Side-chain chemistry at the interface of a nanobody and a winged helix regulator

How can a binder hold a mostly helical surface where arginines and acidic residues are interspersed with small and nonpolar side chains? That is the problem posed by this site on a winged helix-turn-helix transcriptional regulator from Oscillospiraceae.

Target sequence: MGQEVLDAFWKSNDRIYNENTLLYHRLARACGLPDCAFWLLYTLRSEEAPLTQTQLSEQLSLPKQTVNSALKKLVEEGVLRLEAADGNLKNKRVCLTEAGEAFLRRTVDRVFGVESAAAARLTEEERSALVALSQKLLDAFRAETEAFLQTAAIGD

Starting nanobody: DVQLVESGGGLVQPGGSLRLSCAASGFTFNLYIMGWFRQAPGKEREFIGSILPIDGFTFYAVSEKGRFTISRDNSKNTLYLQMNSLRPEDTAVYYCAAAKSRYGYIFGYWGQGTLVTVSS

Here is the predicted structure of the unmutated complex.
Amino acid sequence: MGQEVLDAFWKSNDRIYNENTLLYHRLARACGLPDCAFWLLYTLRSEEAPLTQTQLSEQLSLPKQTVNSALKKLVEEGVLRLEAADGNLKNKRVCLTEAGEAFLRRTVDRVFGVESAAAARLTEEERSALVALSQKLLDAFRAETEAFLQTAAIGD
Amino acid sequence: DVQLVESGGGLVQPGGSLRLSCAASGFTFNLYIMGWFRQAPGKEREFIGSILPIDGFTFYAVSEKGRFTISRDNSKNTLYLQMNSLRPEDTAVYYCAAAKSRYGYIFGYWGQGTLVTVSS
Repeated sequence: MGQEVLDAFWKSNDRIYNENTLLYHRLARACGLPDCAFWLLYTLRSEEAPLTQTQLSEQLSLPKQTVNSALKKLVEEGVLRLEAADGNLKNKRVCLTEAGEAFLRRTVDRVFGVESAAAARLTEEERSALVALSQKLLDAFRAETEAFLQTAAIGD
Repeated sequence: DVQLVESGGGLVQPGGSLRLSCAASGFTFNLYIMGWFRQAPGKEREFIGSILPIDGFTFYAVSEKGRFTISRDNSKNTLYLQMNSLRPEDTAVYYCAAAKSRYGYIFGYWGQGTLVTVSS
């Protein structure tokens, strides 16, 4: 690679991330949702089975308090309801109401349609390569991050 | 098992219209996302558009907007593609496709295709 390509790599990576974030923000607003509620419903809808509050927090990589506050509002708005989980767990399952189901069909399911239409413009080989290279970079970044943090004298 | 069978292809003059059909069997049609693709000679397969199962919301590739209309008839398990103002560039094998799932769906079931030739 030329030096100009190497110098541009992180700038391009950041620009792509920022533009992707903006597009999802616009989609969330088109759904009539704040970003947190949008991603909460997106994540819930993306799974074949109901998630517990803990599972949802883990998948969103957000503090449980942040997730629980957004859930409470969506319950109050009649989109979601909480059901007791089996066993001795306090961790309730997050379920759609009938009104919530109808709402997601008009909103999040259409966002999935946008995503699928975009992905359909790539070949299978291009999609596979994108995933593989993204994973390779993530693995390298995790390793460098963990190594750096073992010398956390900077950030004490 | 899943079968998708396209029909309605053939020879048509430029400016003409053609309606393709896709008969589906082996799955609960009204739970599946349906789509149309095409492959012109020497080119990669191209996405035309898709239609969601319950509310029938449609997506079209930007290049095909306005000339093509996707519809479905859940009572007949049939997907349609209405093509108007056809051009020689629309000459291709047209494929019906289906996807199960609402998240991250990629079309995994394909028909054999029907040839459309636009020529004077």

Numbering is sequential along each chain and follows no antibody scheme. All structures and outcomes here are computed predictions, not laboratory measurements. Each trial makes one edit to the running best, initially the starting nanobody.

Q: Binder L52, in CDR2, rests against target R110. What does L52Y do?

A: It ranks far lower, and no reliable pose is predicted. The tyrosine ring may be too bulky for the space leucine occupies, and L52 stays.

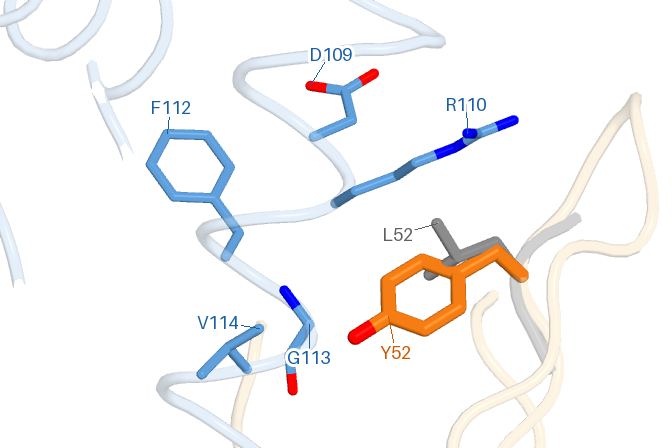
L52Y near target D109, R110 and G113, with the old side chain gray, the new one orange and target residues blue. Throughout, dashed lines are the polar contacts of just the one model drawn; only those that persist from model to model count as bonds in the text.

Q: Binder S101, in CDR3, makes no consistent target contact. How does S101L fare?

A: It is a far better predicted binder and becomes the running best. L101 packs against target D109 and F112, while binder Y103 gains contact with target E115. Leucine probably covers surface that the short, polar serine cannot reach.

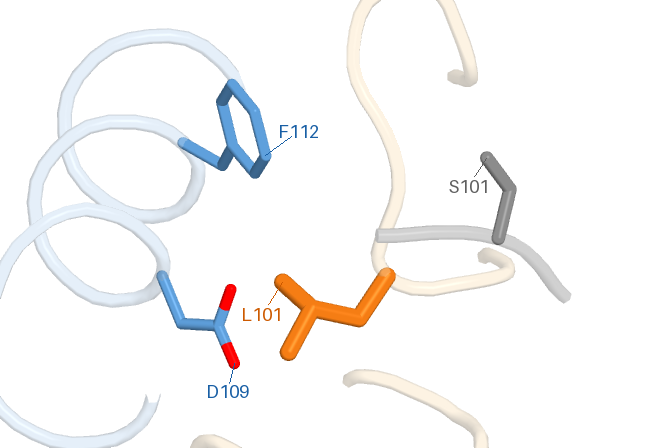
S101L beside target D109 and F112.

Q: Binder Y103 lies against target Y42, F112 and E115. What follows from Y103E?

A: The design ranks higher, and the edit is carried forward. E103 makes a backbone-to-backbone hydrogen bond with target S46, touches target E48 and hydrogen bonds to its backbone. Binder L101 and Y105 gain packing against target F112, and Y105 hydrogen bonds to target Y42. These gains may outweigh the cost of placing an acid near target E47 and E48.

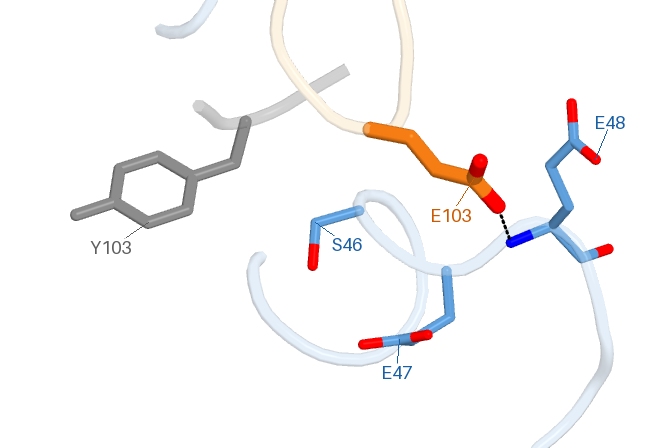
Y103E near target S46, E47 and E48, with the old binder overlaid on the new pose.

Q: Binder D55, in CDR2, forms a salt bridge with target R110. What is expected of D55S?

A: It is predicted to be strongly deleterious, leaving the binder's placement uncertain. Serine cannot balance arginine's positive charge, which suggests that the salt bridge anchors this loop. D55 remains.

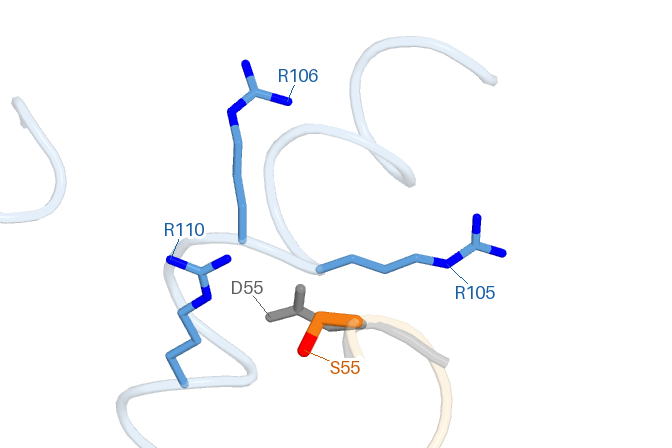
D55S overlaid on the earlier pose, near target R105, R106 and R110.

Q: Binder F59, in CDR2, now covers target G113, V114 and A117. How does F59N compare?

A: It is far inferior by the score and is dropped. Asparagine retains only the A117 contact, probably because a small polar amide covers this nonpolar patch poorly.

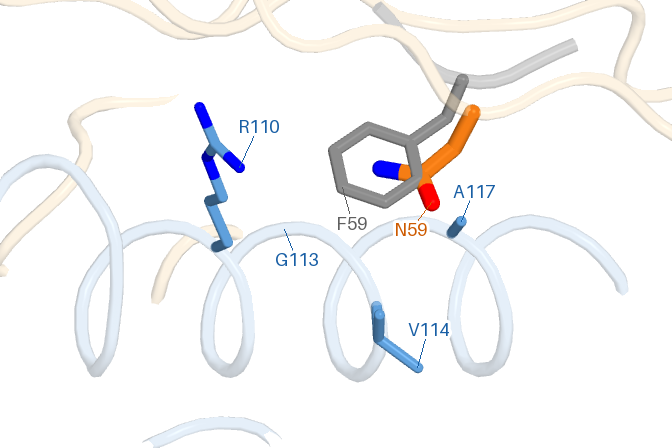
F59N facing target G113, V114 and A117.

Q: Binder R102, in CDR3, touches target R45, bringing two positive charges together. What happens with R102H?

A: The edit is predicted to be neutral, so R102 stays. Histidine only grazes target R45 and S46. Binder K100 loses a salt bridge to target E48, binder Y105 loses a hydrogen bond to target E115, and binder E44 approaches the similarly charged target E126. These costs may offset any relief from repulsion.

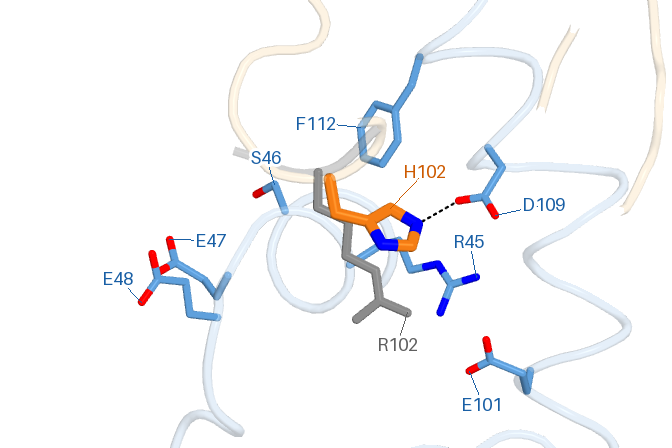
R102H near target R45, S46 and E48.

Q: Binder L101 contacts target D109 and F112. Where does L101T rank?

A: It ranks lower, and leucine is kept. Threonine makes no steady contact, and the salt bridge from binder K100 to target E48 disappears. Like serine, it is probably too short and polar for this position.

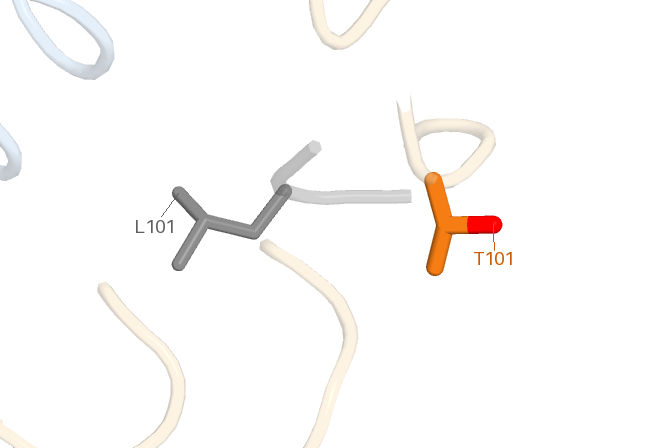
L101T, with the old binder overlaid on the new pose.

Q: Binder F107, in CDR3, sits against target A120. What is the effect of F107L?

A: The variant is a much poorer predicted binder and is set aside. Leucine has no lasting target contact. Binder R102 picks up target Y42, S46 and F112, while binder K100 loses its salt bridge. The phenyl ring may both reach A120 and help position the loop.

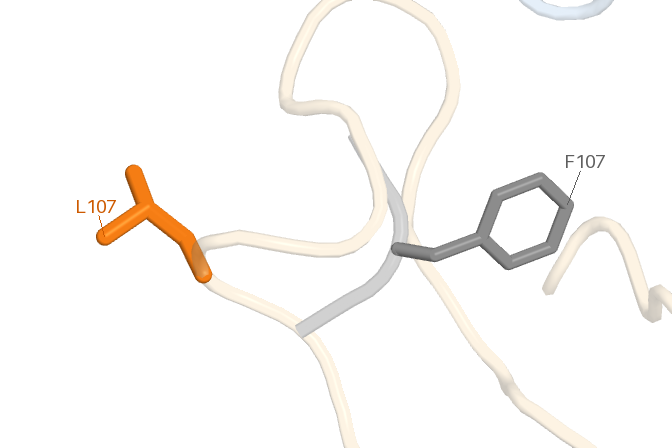
F107L, with the old binder overlaid on the new pose.

Q: Binder F59 spans target G113, V114 and A117. What does the larger ring of F59W do?

A: The design ranks far lower, so F59 stays. Tryptophan contacts only V114, although binder L52 gains contact with target D109. Being aromatic is apparently insufficient, and the double ring may sit awkwardly on the helix.

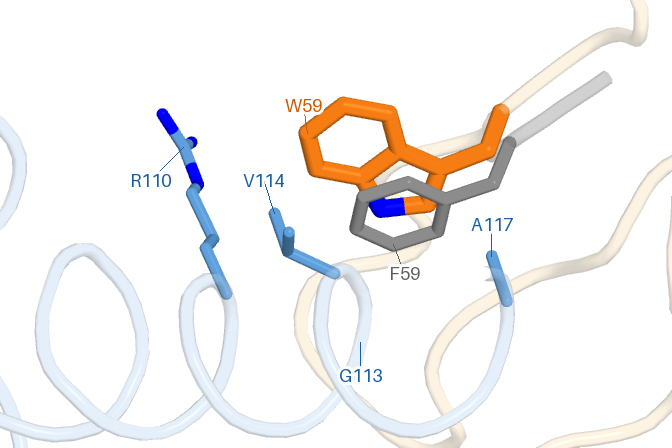
F59W facing target G113, V114 and A117.

Q: Binder R102 still lies against the positively charged target R45. How does R102Y fare?

A: It ranks about the same and is not adopted. Tyrosine packs against target S46 and E48 instead. Together with histidine, this suggests that the position tolerates varied chemistry.

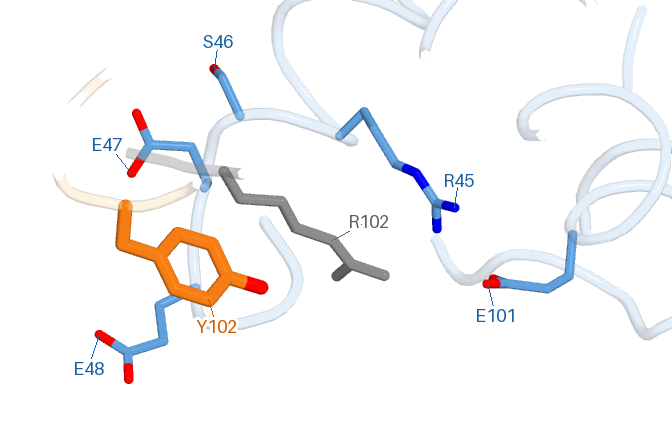
R102Y near target R45, S46 and E48.

Q: Binder F107 touches target A120. What comes of the more flexible side chain in F107M?

A: The edit is predicted to be strongly deleterious, and F107 remains. Methionine, like leucine, fails to hold a target contact. Both are hydrophobic, so the ring's shape and rigidity probably matter.

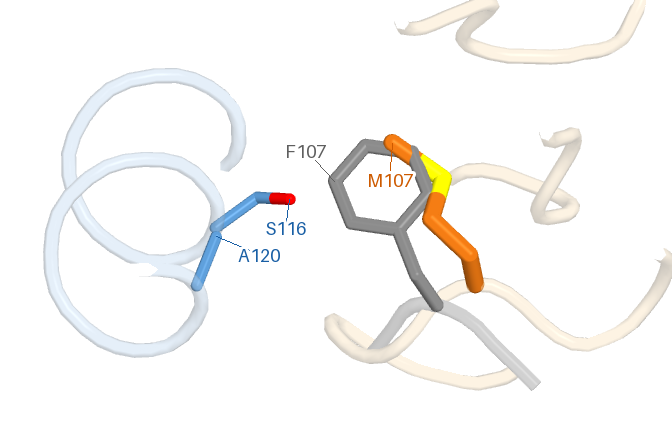
F107M near target S116 and A120.

Q: Binder Y105, in CDR3, hydrogen bonds to target Y42 and E115, packs against target F112, E115 and S116, and bonds to S116 through its backbone. What does Y105G do?

A: It is superior by the score and becomes the running best. Glycine keeps only the backbone hydrogen bond, and binder E103 stops packing against target E48. The contacts do not explain the gain, though glycine might let the loop settle with less strain.

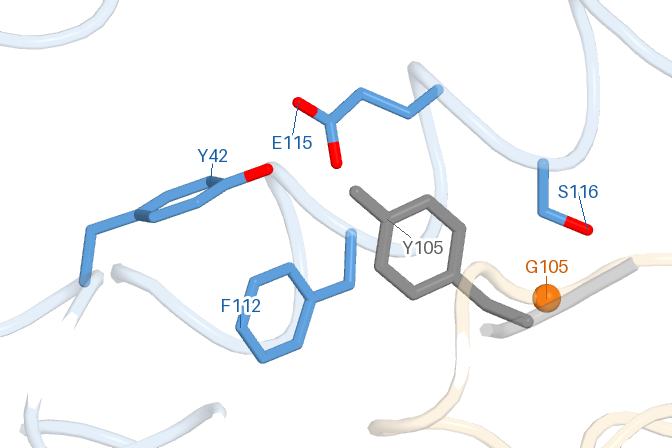
Y105G near target Y42, F112, E115 and S116.

Q: Binder F59 rests on target G113, V114 and A117. How does F59E compare?

A: It is a far poorer predicted binder, with no dependable pose, and is discarded. Burying a carboxylate on this uncharged patch would probably strip away its water with little in return.

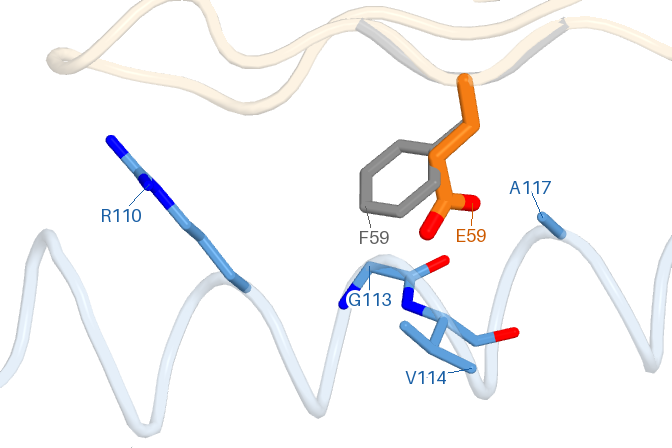
F59E overlaid on the earlier pose, near target G113, V114 and A117.

Q: With G105 in place, binder L101 still touches target D109 and F112. What does L101T do in this setting?

A: It again ranks lower, so L101 stays. Threonine holds neither contact, and binder F47 loses contact with target R121. Leucine's reach appears useful in both versions of the loop.

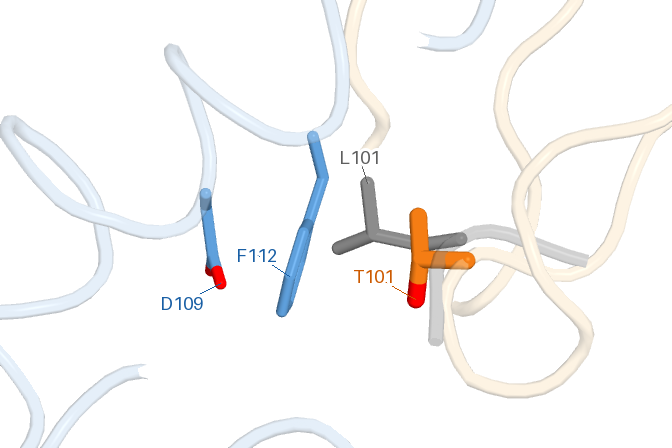
L101T beside target D109 and F112.

Q: Binder G105 hydrogen bonds through its backbone to target S116. What follows from G105Q?

A: The two designs are about level by the score, and glycine is retained. Glutamine preserves the bond and adds packing against target F112 and S116, so side-chain contacts here seem to bring little net benefit.

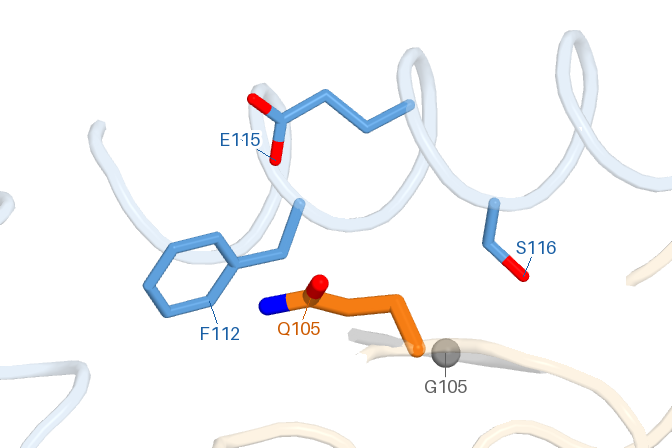
G105Q near target F112, E115 and S116.

Q: Binder L52 leans on target R110. How does the polar edit L52Q fare?

A: It ranks far lower and is not kept. Glutamine hydrogen bonds to the backbone of target D109 but gives up the R110 packing, and binder F47 loses target R121. The new bond apparently cannot replace a fitted nonpolar contact.

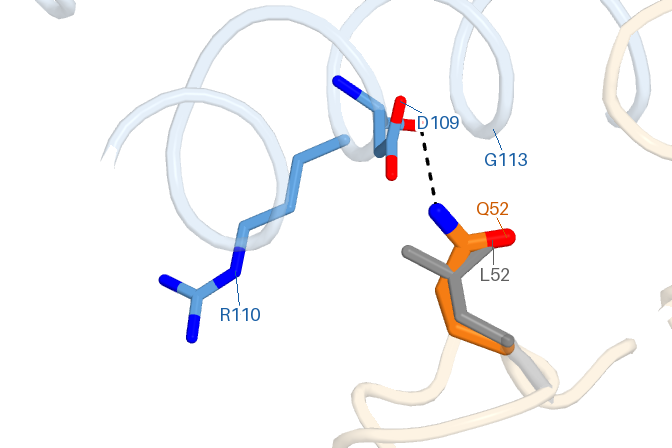
L52Q near target D109, R110 and G113.

Q: What happens when L52W replaces that same leucine against target R110?

A: The variant is far inferior by the score, and its pose is uncertain. As with tyrosine, excess bulk is a plausible cause. L52 is retained.

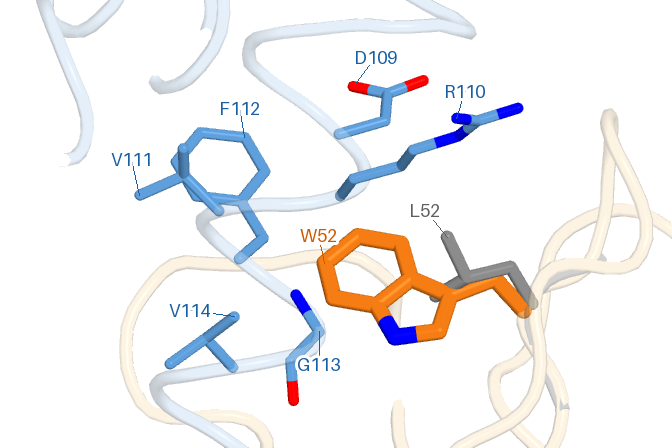
L52W overlaid on the earlier pose, near target D109, R110 and G113.

Q: Binder F57, in CDR2, also packs against target R110. What is the effect of F57T?

A: It is predicted to be neutral, leaving the running best unchanged. Threonine still touches R110 and adds a hydrogen bond to it, which may compensate for losing the ring.

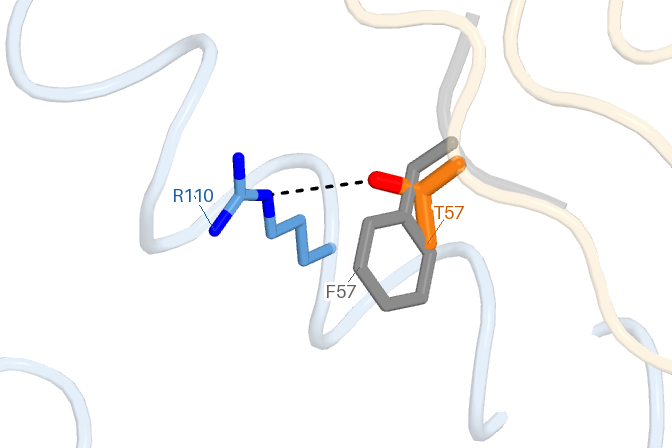
F57T beside target R110.

The best design overall carries S101L, Y103E and Y105G. It ranks far higher than the start, and its interface is predicted with confidence.

Final nanobody: DVQLVESGGGLVQPGGSLRLSCAASGFTFNLYIMGWFRQAPGKEREFIGSILPIDGFTFYAVSEKGRFTISRDNSKNTLYLQMNSLRPEDTAVYYCAAAKLREGGIFGYWGQGTLVTVSS

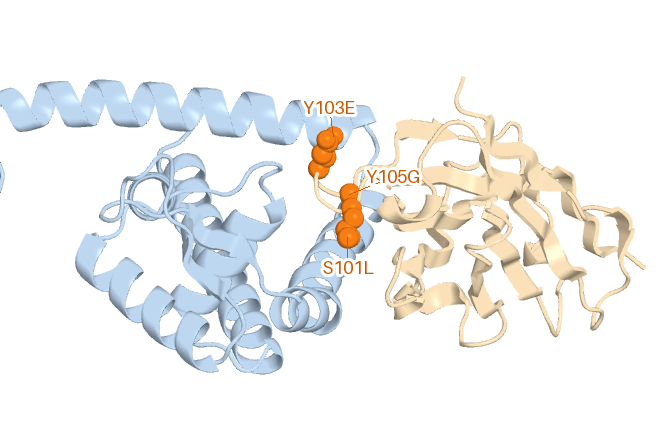
The final complex, with the target pale blue, the binder pale orange and side chains that differ from the start as orange spheres.

The predictions favor closely fitted nonpolar side chains along the target helix, together with a salt bridge. At target R110, they favor binder D55 for its charge and L52 for its moderate nonpolar bulk. They prefer phenylalanine at binder position 59, over target G113, V114 and A117, and at 107, against target A120. Binder position 101 does best with leucine, which reaches target D109 and F112. Binder F37, F47, I54 and I106 also contact the target but are untested.

Elsewhere in the binder, the predictions prefer glutamate to tyrosine at 103, despite the nearby target E48, and glycine or glutamine at 105. Positions 57 and 102 tolerate the replacements tried. The edits to avoid, by these predictions, are large rings or an amide at 52, loss of the acid at 55, polar or oversized residues at 59, short polar residues at 101, and flexible chains in place of the ring at 107.